Biochemist: The target is DNA polymerase subunit beta from the Bacillus cereus group, possibly a single domain: MKGISHWLQSSLIKIQSALKANDELKASYIVQTSTWTLLEGIWAINNKPVPPAGSVLKYIQTLPNKPIHLDALLNKLFLDDTKDRIKAAIELIEWVLHK

The starting antibody Fv, numbered sequentially along each chain, is: VH: DVQLQESGPSLVKPSQTLSLTCSVTGDSKRIPYASWIRKFPGNRLEYMGYVFSSYFDVYNPSLKSRISITRDTSKNQYYLDLNSVTTEDTATYYCANSDGDYWGQGTLVTVSA VL: DIVLTQSPATLSVTPGNSVSLSCRASQSINDNVHWYQQKSHESPRLLIKFANNLDSGIPSRFSGSGSGTDFTLSINSVETEDFGMYFCQQGKGYPLTFGGGTKLEIK

Folding the sequences together gives this model.
């Protein structure tokens, strides 16, 4: 949990710095490289080991401690345009860091 | 425990900006951000939006041109500005945490000439 | 927008009897429905998350069921403190939306 938290804090700072510099490509890249660690964080909050990558999204629905609008956030993170993906990532990272 | 409390004017004239504050006290580290929800006469609830960074917000598209939500993390306060109000904006305004398990008491705002 | 339709609009019940409240979504929302209670002059209170998970501190007479588009809140042996409004909310898609509510009142 501490390693995940430190990694996500660093990612959040870098994403926000890239957005302040109007560097959407860099922000999007950091979001993409942070996504697995973010999913690991959600599982860690529930005190459960993360499932294999091919099933993590299937079983995330069974977690009791998750944002009430997690499905909406996951849809933005994986299916929407670049700006919405970055927004969803920041929101999920903040949720994990405050738990 | 966490407490949320709404404050602001109870009466606003049409065409003016409605401005409300949500103050978070207690164990505020468990509230990453707060959302604004309003309840119209007739018991209809509308999710208005929230903010989670200095650069990003999530707004209900029906309010997108009129709404602004901001925060001051040093004061644990969240602000709602709703521009160009009409009598149809008369409602009880609530702030709540993102998980929906902590709500403020609500503040009735009447929009009337 | 995902529309949630609650029925009935008003439900009159004698304390001690059991009731079921319906919430129907305009498209599948899997289990991403949450139930709130709001008594007169109070703020909404979260009862159930993700269709069937009782929130902490909520009496066991409350239960939820359903998936996809059809969801039910059940109250076993209604108590006088249970009268008020009940709302469902979906978290599947933006904007997040609420149902129109069911008023539970004394018969």
């Amino acid at each position: 949990m501490k390693g995940i938290s430190h990694w996500l804090q660093s990612s959040l700072i870098k994403i926000q710095s890239a957005l302040k510099a109007n560097d959407e490509l860099k922000a999007s890249y950091i979001v993409q490289t942070s996504t697995w660690t973010l999913l690991e964080g959600i599982w860690a909050i529930n005190n459960k080991p993360v499932p294999p990558a091919g099933s993590v999204l299937k079983y995330i629905q069974t977690l009791p401690n998750k944002p009430i609008h997690l499905d909406a956030l996951l849809n933005k993170l994986f299916l929407d345009d670049t700006k919405d993906r970055i927004k969803a990532a920041i929101e999920l990272i903040e949720w994990v860091l405050h738990k | 425990d966490v407490q949320l409390q709404e404050s602001g004017p109870s009466l606003v004239k049409p065409s003016q900006t409605l401005s409300l504050t949500c103050s978070v006290t207690g164990d505020s580290k468990r509230i990453p951000y707060a959302s604004w929800i309003r309840k119209f006469p007739g018991n209809r609830l509308e999710y208005m939006g929230y903010v989670f960074s200095s650069y990003f917000d999530v707004y209900n598209p029906s309010l997108k041109s009129r709404i602004s939500i901001t925060r001051d993390t040093s004061k644990n306060q969240y602000y709602l500005d709703l521009n160009s109000v009409t009598t149809e904006d008369t409602a009880t305004y609530y702030c709540a945490n993102s998980d929906g398990d902590y709500w403020g008491q609500g503040t009735l705002v009447t929009v009337s000439a | 927008d995902i529309v949630l339709t609650q029925s009935p609009a008003t439900l009159s019940v004698t304390p001690g009897n059991s009731v079921s409240l319906s919430c129907r979504a305009s498209q599948s929302i899997n289990d991403n429905v949450h139930w709130y209670q709001q008594k007169s002059h109070e703020s909404p209170r979260l009862l159930i998350k993700f269709a069937n998970n009782l929130d902490s501190g909520i009496p066991s007479r409350f239960s939820g069921s359903g998936s996809g588009t059809d969801f039910t809140l059940s109250i076993n042996s209604v108590e006088t403190e249970d009268f008020g409004m009940y709302f469902c909310q979906q978290g599947k898609g933006y904007p997040l939306t609420f149902g129109g509510g069911t008023k539970l009142e004394i018969k």

Structural biologist: All structures and binding outcomes here are computed, not measured.

Biochemist: What does VL G91S do?

Structural biologist: The starting design has no reliable pose, so the glycine's contacts are unknown. Predicted affinity increases, and this variant becomes the parent sequence. The serine, in CDR-L3, hydrogen-bonds to the backbone of target I68 and rests against target I68 and H69. That small polar anchor probably helps settle the antibody in place.

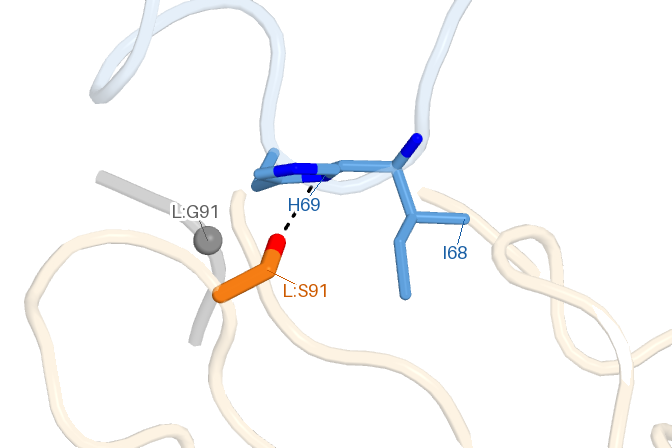
VL G91S beside target I68 and H69, with the old residue gray, the new one orange and target residues blue. In every panel, a dashed line is a polar contact in that particular model; the description keeps to bonds found in a majority of the models.

Biochemist: And VL S91E, replacing the serine that meets target I68 and H69?

Structural biologist: It ranks far worse, so serine stays. No dependable pose emerges. Glutamate may be too long, and its charged side chain cannot donate a hydrogen bond as a hydroxyl can.

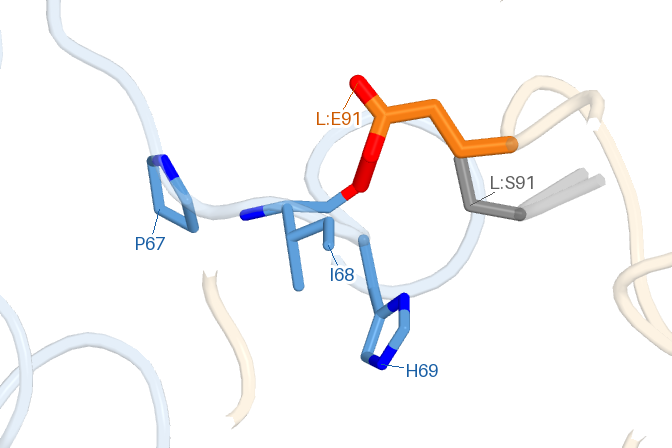
VL S91E with target P67, I68 and H69.

Biochemist: What about VH Y33V, in CDR-H1?

Structural biologist: The tyrosine hydrogen-bonds to target H69 and E91 and lies against that glutamate. The variant comes out behind in the prediction and is dropped. Valine makes no consistent target contact, presumably lacking both the reach and the hydroxyl. VH Y50 also loses its bond to target H69, and new contacts with target I68 elsewhere do not compensate.

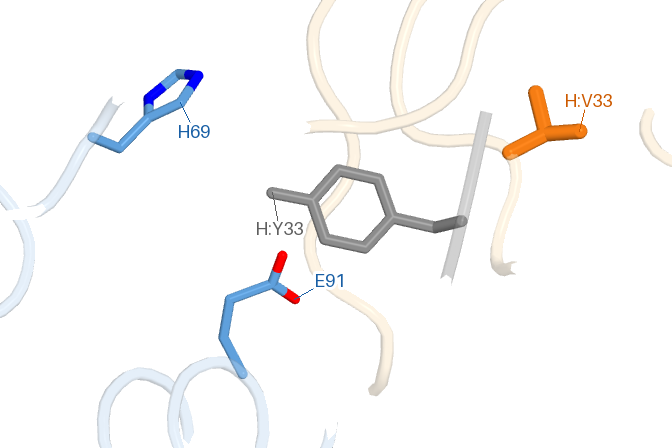
VH Y33V with target H69 and E91.

Biochemist: How does VL F50L fare?

Structural biologist: This CDR-L2 phenylalanine sits against target K66 and I68. Predicted affinity decreases sharply, so it stays. The leucine variant has no trustworthy pose; perhaps the broad ring is needed to cover the isoleucine and the lysine's hydrocarbon stem.

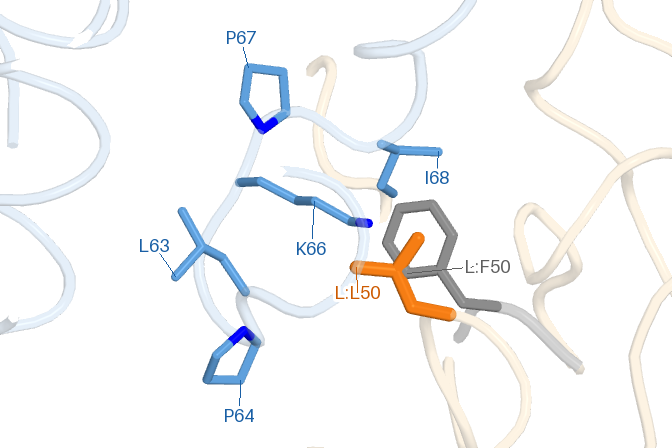
VL F50L with target L63, P64, K66, P67 and I68.

Biochemist: What happens with VL K92R?

Structural biologist: The CDR-L3 lysine only grazes target D71, A72 and N75. The ranking is essentially unchanged, and the parent sequence keeps lysine. Arginine leans on target D71 and forms a salt bridge with it, but VH P32 loses contact with target W95, which may offset the gain.

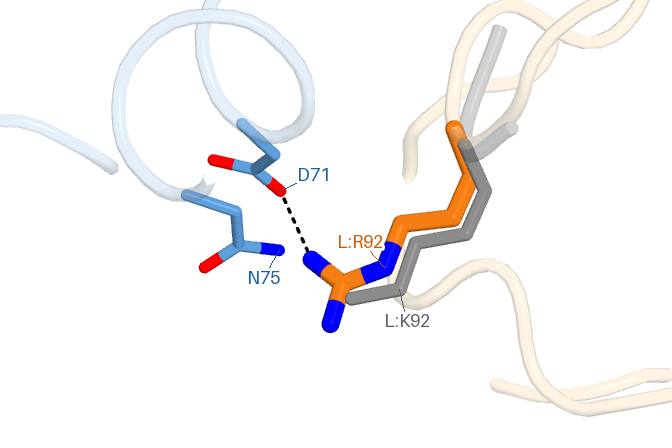
VL K92R with target D71 and N75.

Biochemist: And VH S98G together with VL S91P?

Structural biologist: VH S98, in CDR-H3, brushes target I68 and W95, while VL S91 bonds to the target I68 backbone and touches target H69. The pair falls far behind in the prediction and is discarded, with no reliable pose. Proline removes the hydroxyl and constrains its loop, while glycine may loosen the other, but their effects cannot be separated.

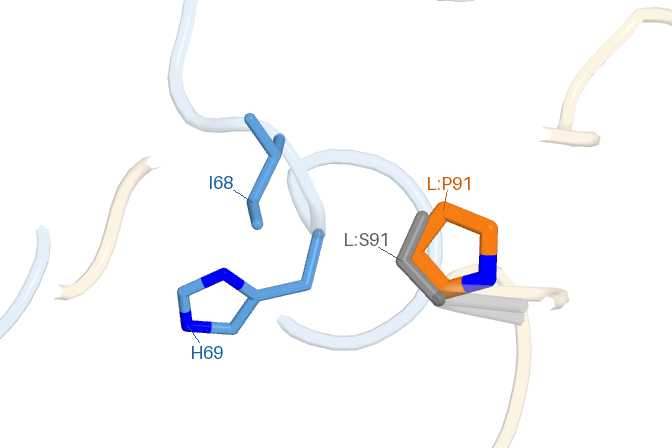
VL S91P with target I68 and H69.

Biochemist: What of VH F52L with VH G100Y?

Structural biologist: The CDR-H2 phenylalanine lies against target K87, I90 and E91; the CDR-H3 glycine has no lasting contact. This variant ranks better, and both mutations enter the parent sequence. Leucine still meets target I90 and E91, and tyrosine now reaches target I68. Some contacts disappear, including a salt bridge between VH R71 and target E94. Covering the hydrophobic isoleucine may outweigh that, though neither mutation can be credited alone.

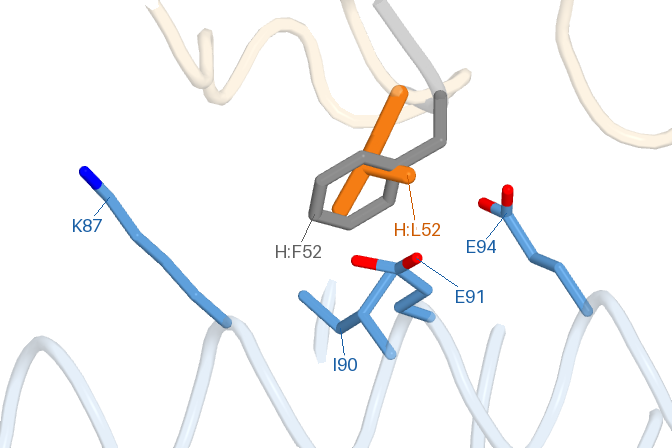
VH F52L with target K87, I90, E91 and E94.

Biochemist: What does VH R30K do?

Structural biologist: This CDR-H1 arginine only skims target H98. Predicted affinity holds about level, and arginine is retained. Lysine makes the same glancing contact, so exchanging these positive side chains probably matters little.

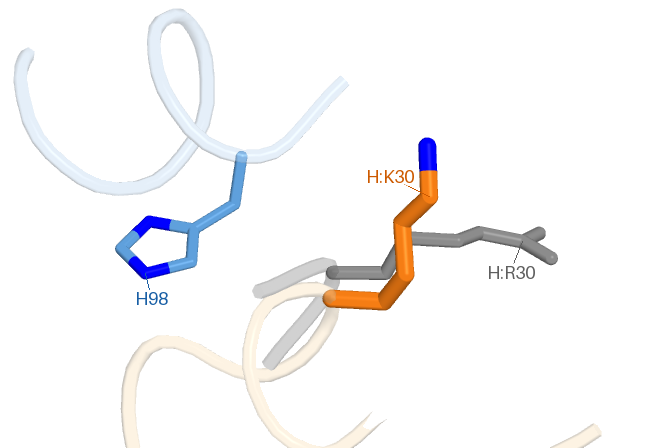
VH R30K with target H98.

Biochemist: How about VH Y50W, in CDR-H2?

Structural biologist: The tyrosine presses against target E91 and hydrogen-bonds to it. The variant ranks worse and is set aside. Tryptophan keeps the packing but loses the bond. Although other VH residues gain contacts with target K83 and K87, a well-placed hydroxyl seems more valuable beside this carboxylate.

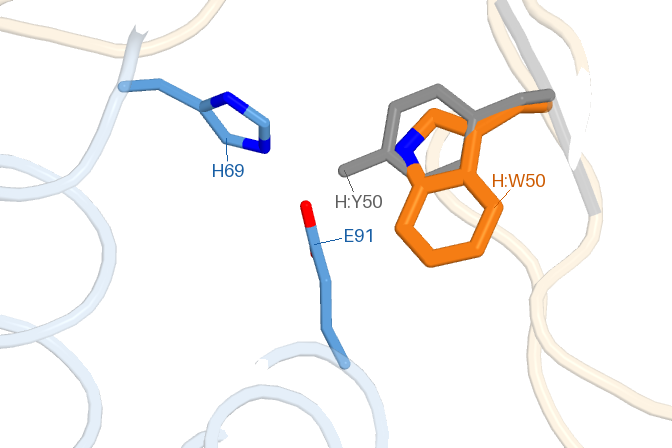
VH Y50W with target H69 and E91.

Biochemist: And VH P32L?

Structural biologist: The CDR-H1 proline rests on target E94 and H98. Leucine comes out ahead in the prediction and joins the parent sequence. It keeps those contacts and adds target W95, while VH Y33 regains its bond to target H69. Fuller hydrophobic packing along this helix plausibly outweighs a lost salt bridge between VH D99 and target K99.

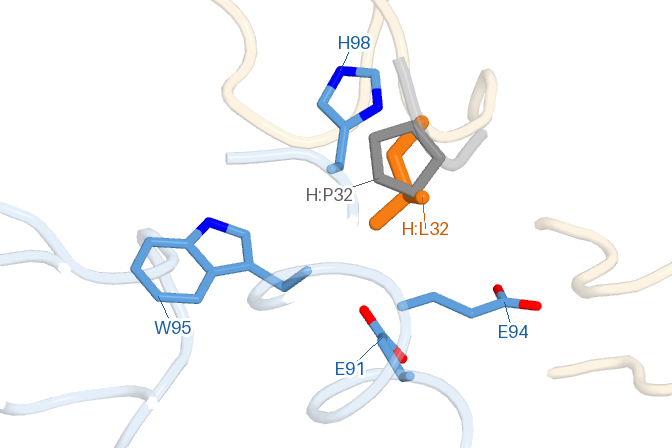
VH P32L with target E91, E94, W95 and H98.

Biochemist: What comes of pairing VH I31L with VH D99M?

Structural biologist: The CDR-H1 isoleucine lightly touches target H98, and the CDR-H3 aspartate just reaches target P67 and I68. The variant ranks about the same, and neither mutation is kept. Leucine remains marginal, while methionine settles against target P67 and I68. Losses elsewhere, including the bond from VH Y33 to target H69, may cancel the added packing.

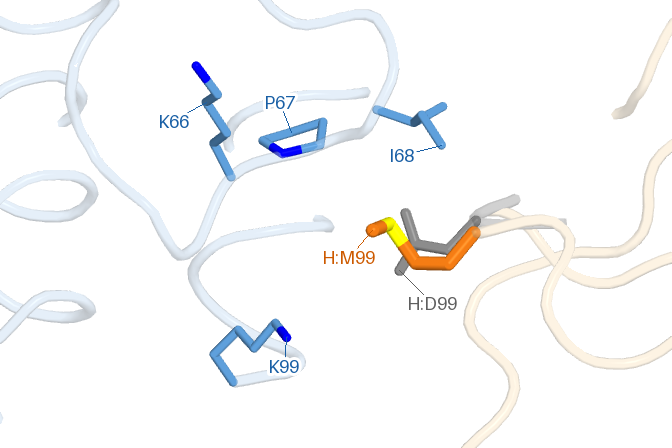
VH D99M with target K66, P67, I68 and K99.

Biochemist: What about VH Y33N, where tyrosine hydrogen-bonds to target H69 and E91?

Structural biologist: Predicted affinity decreases greatly, so tyrosine remains. Asparagine merely grazes target E94, and VH K29 loses its backbone hydrogen bond to target H98. Taken with valine, this suggests that short side chains, polar or not, cannot span the gap that tyrosine bridges.

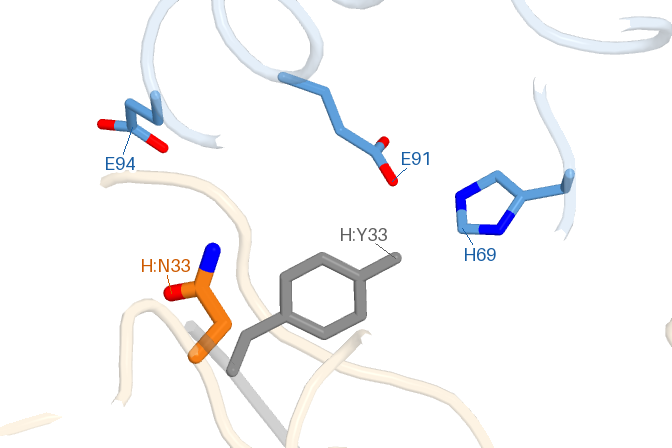
VH Y33N with target H69, E91 and E94.

Biochemist: How do VL Y94R and VL L96F fare together in CDR-L3?

Structural biologist: The tyrosine lies across target H69, A72 and K76, and the leucine brushes target H69. They rank far worse, leaving the parent sequence unchanged. Phenylalanine now sits against target H69, while arginine contacts target K76, bringing positive charges together. Repulsion is a likely cause, though the added bulk of phenylalanine could contribute.

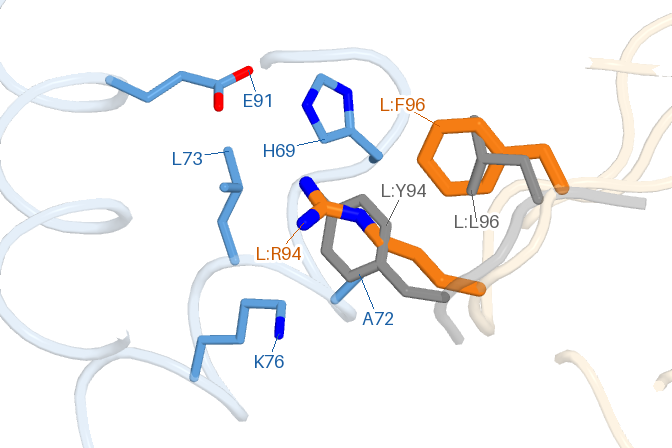
VL Y94R and VL L96F with target H69, A72, L73, K76 and E91.

Biochemist: What does VL F50L do in the current parent sequence?

Structural biologist: The ring still covers target K66 and I68. The variant comes out behind in the prediction and is not kept. This time there is a pose, in which leucine touches target K66 but misses target I68, supporting the idea that the ring supplies useful coverage.

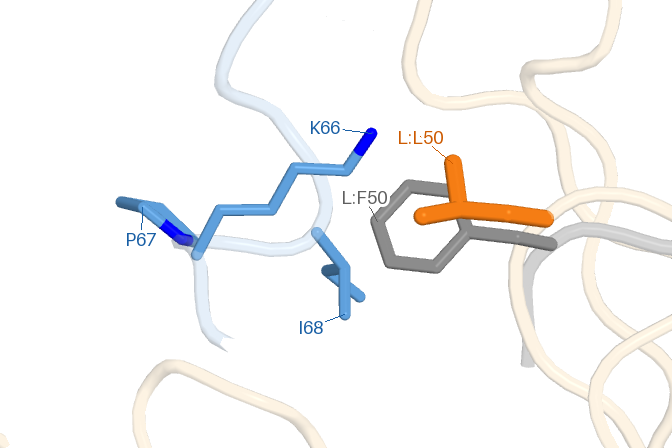
VL F50L with target K66, P67 and I68.

Biochemist: And VL S91R?

Structural biologist: Serine bonds to the target I68 backbone and nestles against target H69. Arginine brings a large decrease in predicted affinity, so serine stays. There is no reliable pose to inspect, but long side chains of either charge now fare poorly here, suggesting limited room.

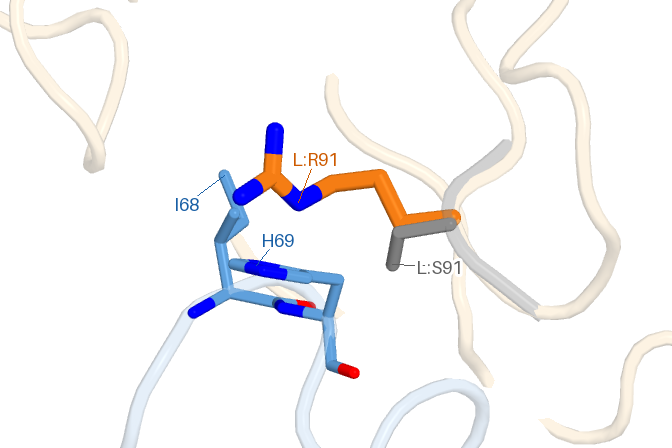
VL S91R laid onto the parent sequence's pose, with target I68 and H69.

Biochemist: What happens with VL Y94L, replacing the ring against target H69, A72 and K76?

Structural biologist: Predicted affinity increases, and the mutation is carried forward. Leucine keeps target A72 and K76 but releases target H69, which now bonds to VH Y50 instead of VH Y33. VH S53 and S54 gain backbone hydrogen bonds to target E94, while VH L52 loses some packing. A smaller, uncharged side chain may let the interface reseat without repelling the target lysine.

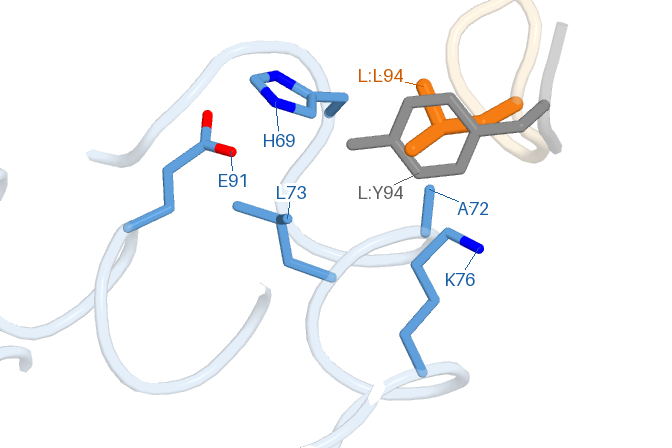
VL Y94L with target H69, A72, L73, K76 and E91.

Biochemist: With that leucine in place, what does VL F50L do?

Structural biologist: Phenylalanine again contacts target K66 and I68. The variant ranks worse, so the ring is retained. Leucine reaches only target K66, which again points to lost isoleucine packing as the likely cost.

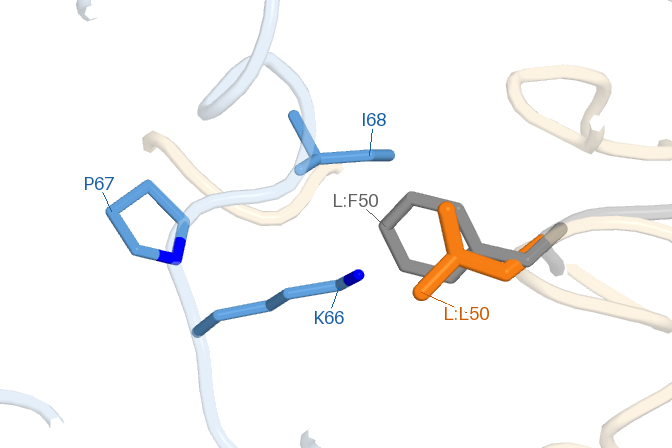
VL F50L with target K66, P67 and I68.

Biochemist: Which design is best overall?

Structural biologist: The one carrying VH P32L, F52L and G100Y with VL G91S and Y94L. It ranks far better than the start and has a confidently predicted interface: VH: DVQLQESGPSLVKPSQTLSLTCSVTGDSKRILYASWIRKFPGNRLEYMGYVLSSYFDVYNPSLKSRISITRDTSKNQYYLDLNSVTTEDTATYYCANSDYDYWGQGTLVTVSA VL: DIVLTQSPATLSVTPGNSVSLSCRASQSINDNVHWYQQKSHESPRLLIKFANNLDSGIPSRFSGSGSGTDFTLSINSVETEDFGMYFCQQSKGLPLTFGGGTKLEIK

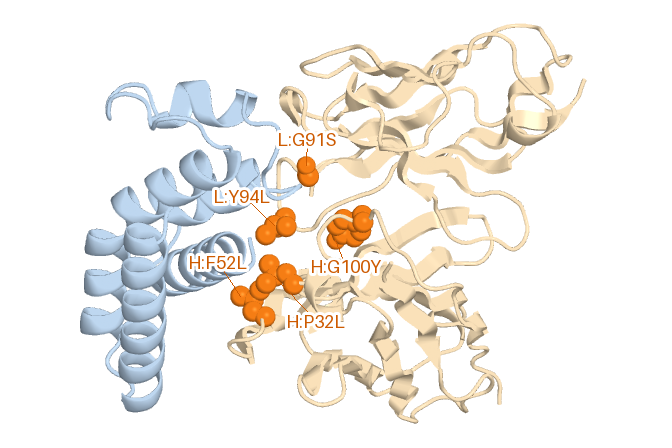
The whole final complex, with the target pale blue, the binder pale orange and side chains that differ from the start as orange spheres.

Biochemist: So what does this target want from a binder?

Structural biologist: Around the target loop holding I68 and H69, the predictions favor a small hydrogen-bonding serine at VL 91 and an aromatic ring at VL 50, with VH Y100 and VL H34 also covering the isoleucine. Nearby, they favor neutral leucine at VL 94 against target A72 and K76, while VL N32 and K92 provide polar partners for target D71.

Along the target helix from K87 to H98, they favor tyrosines at VH 33 and 50 that hydrogen-bond to target E91, and hydrophobic leucine at VH 32 reaching target W95. VH S53 and S54 bond to target E94, and VH L52 and F56 add packing.

The predictions argue against long charged residues at VL 91, short ones at VH 33, tryptophan at VH 50, leucine at VL 50 and probably positive charge beside target K76. Extra contacts alone, as at VL 92 or VH 99, need not raise predicted affinity when others are lost.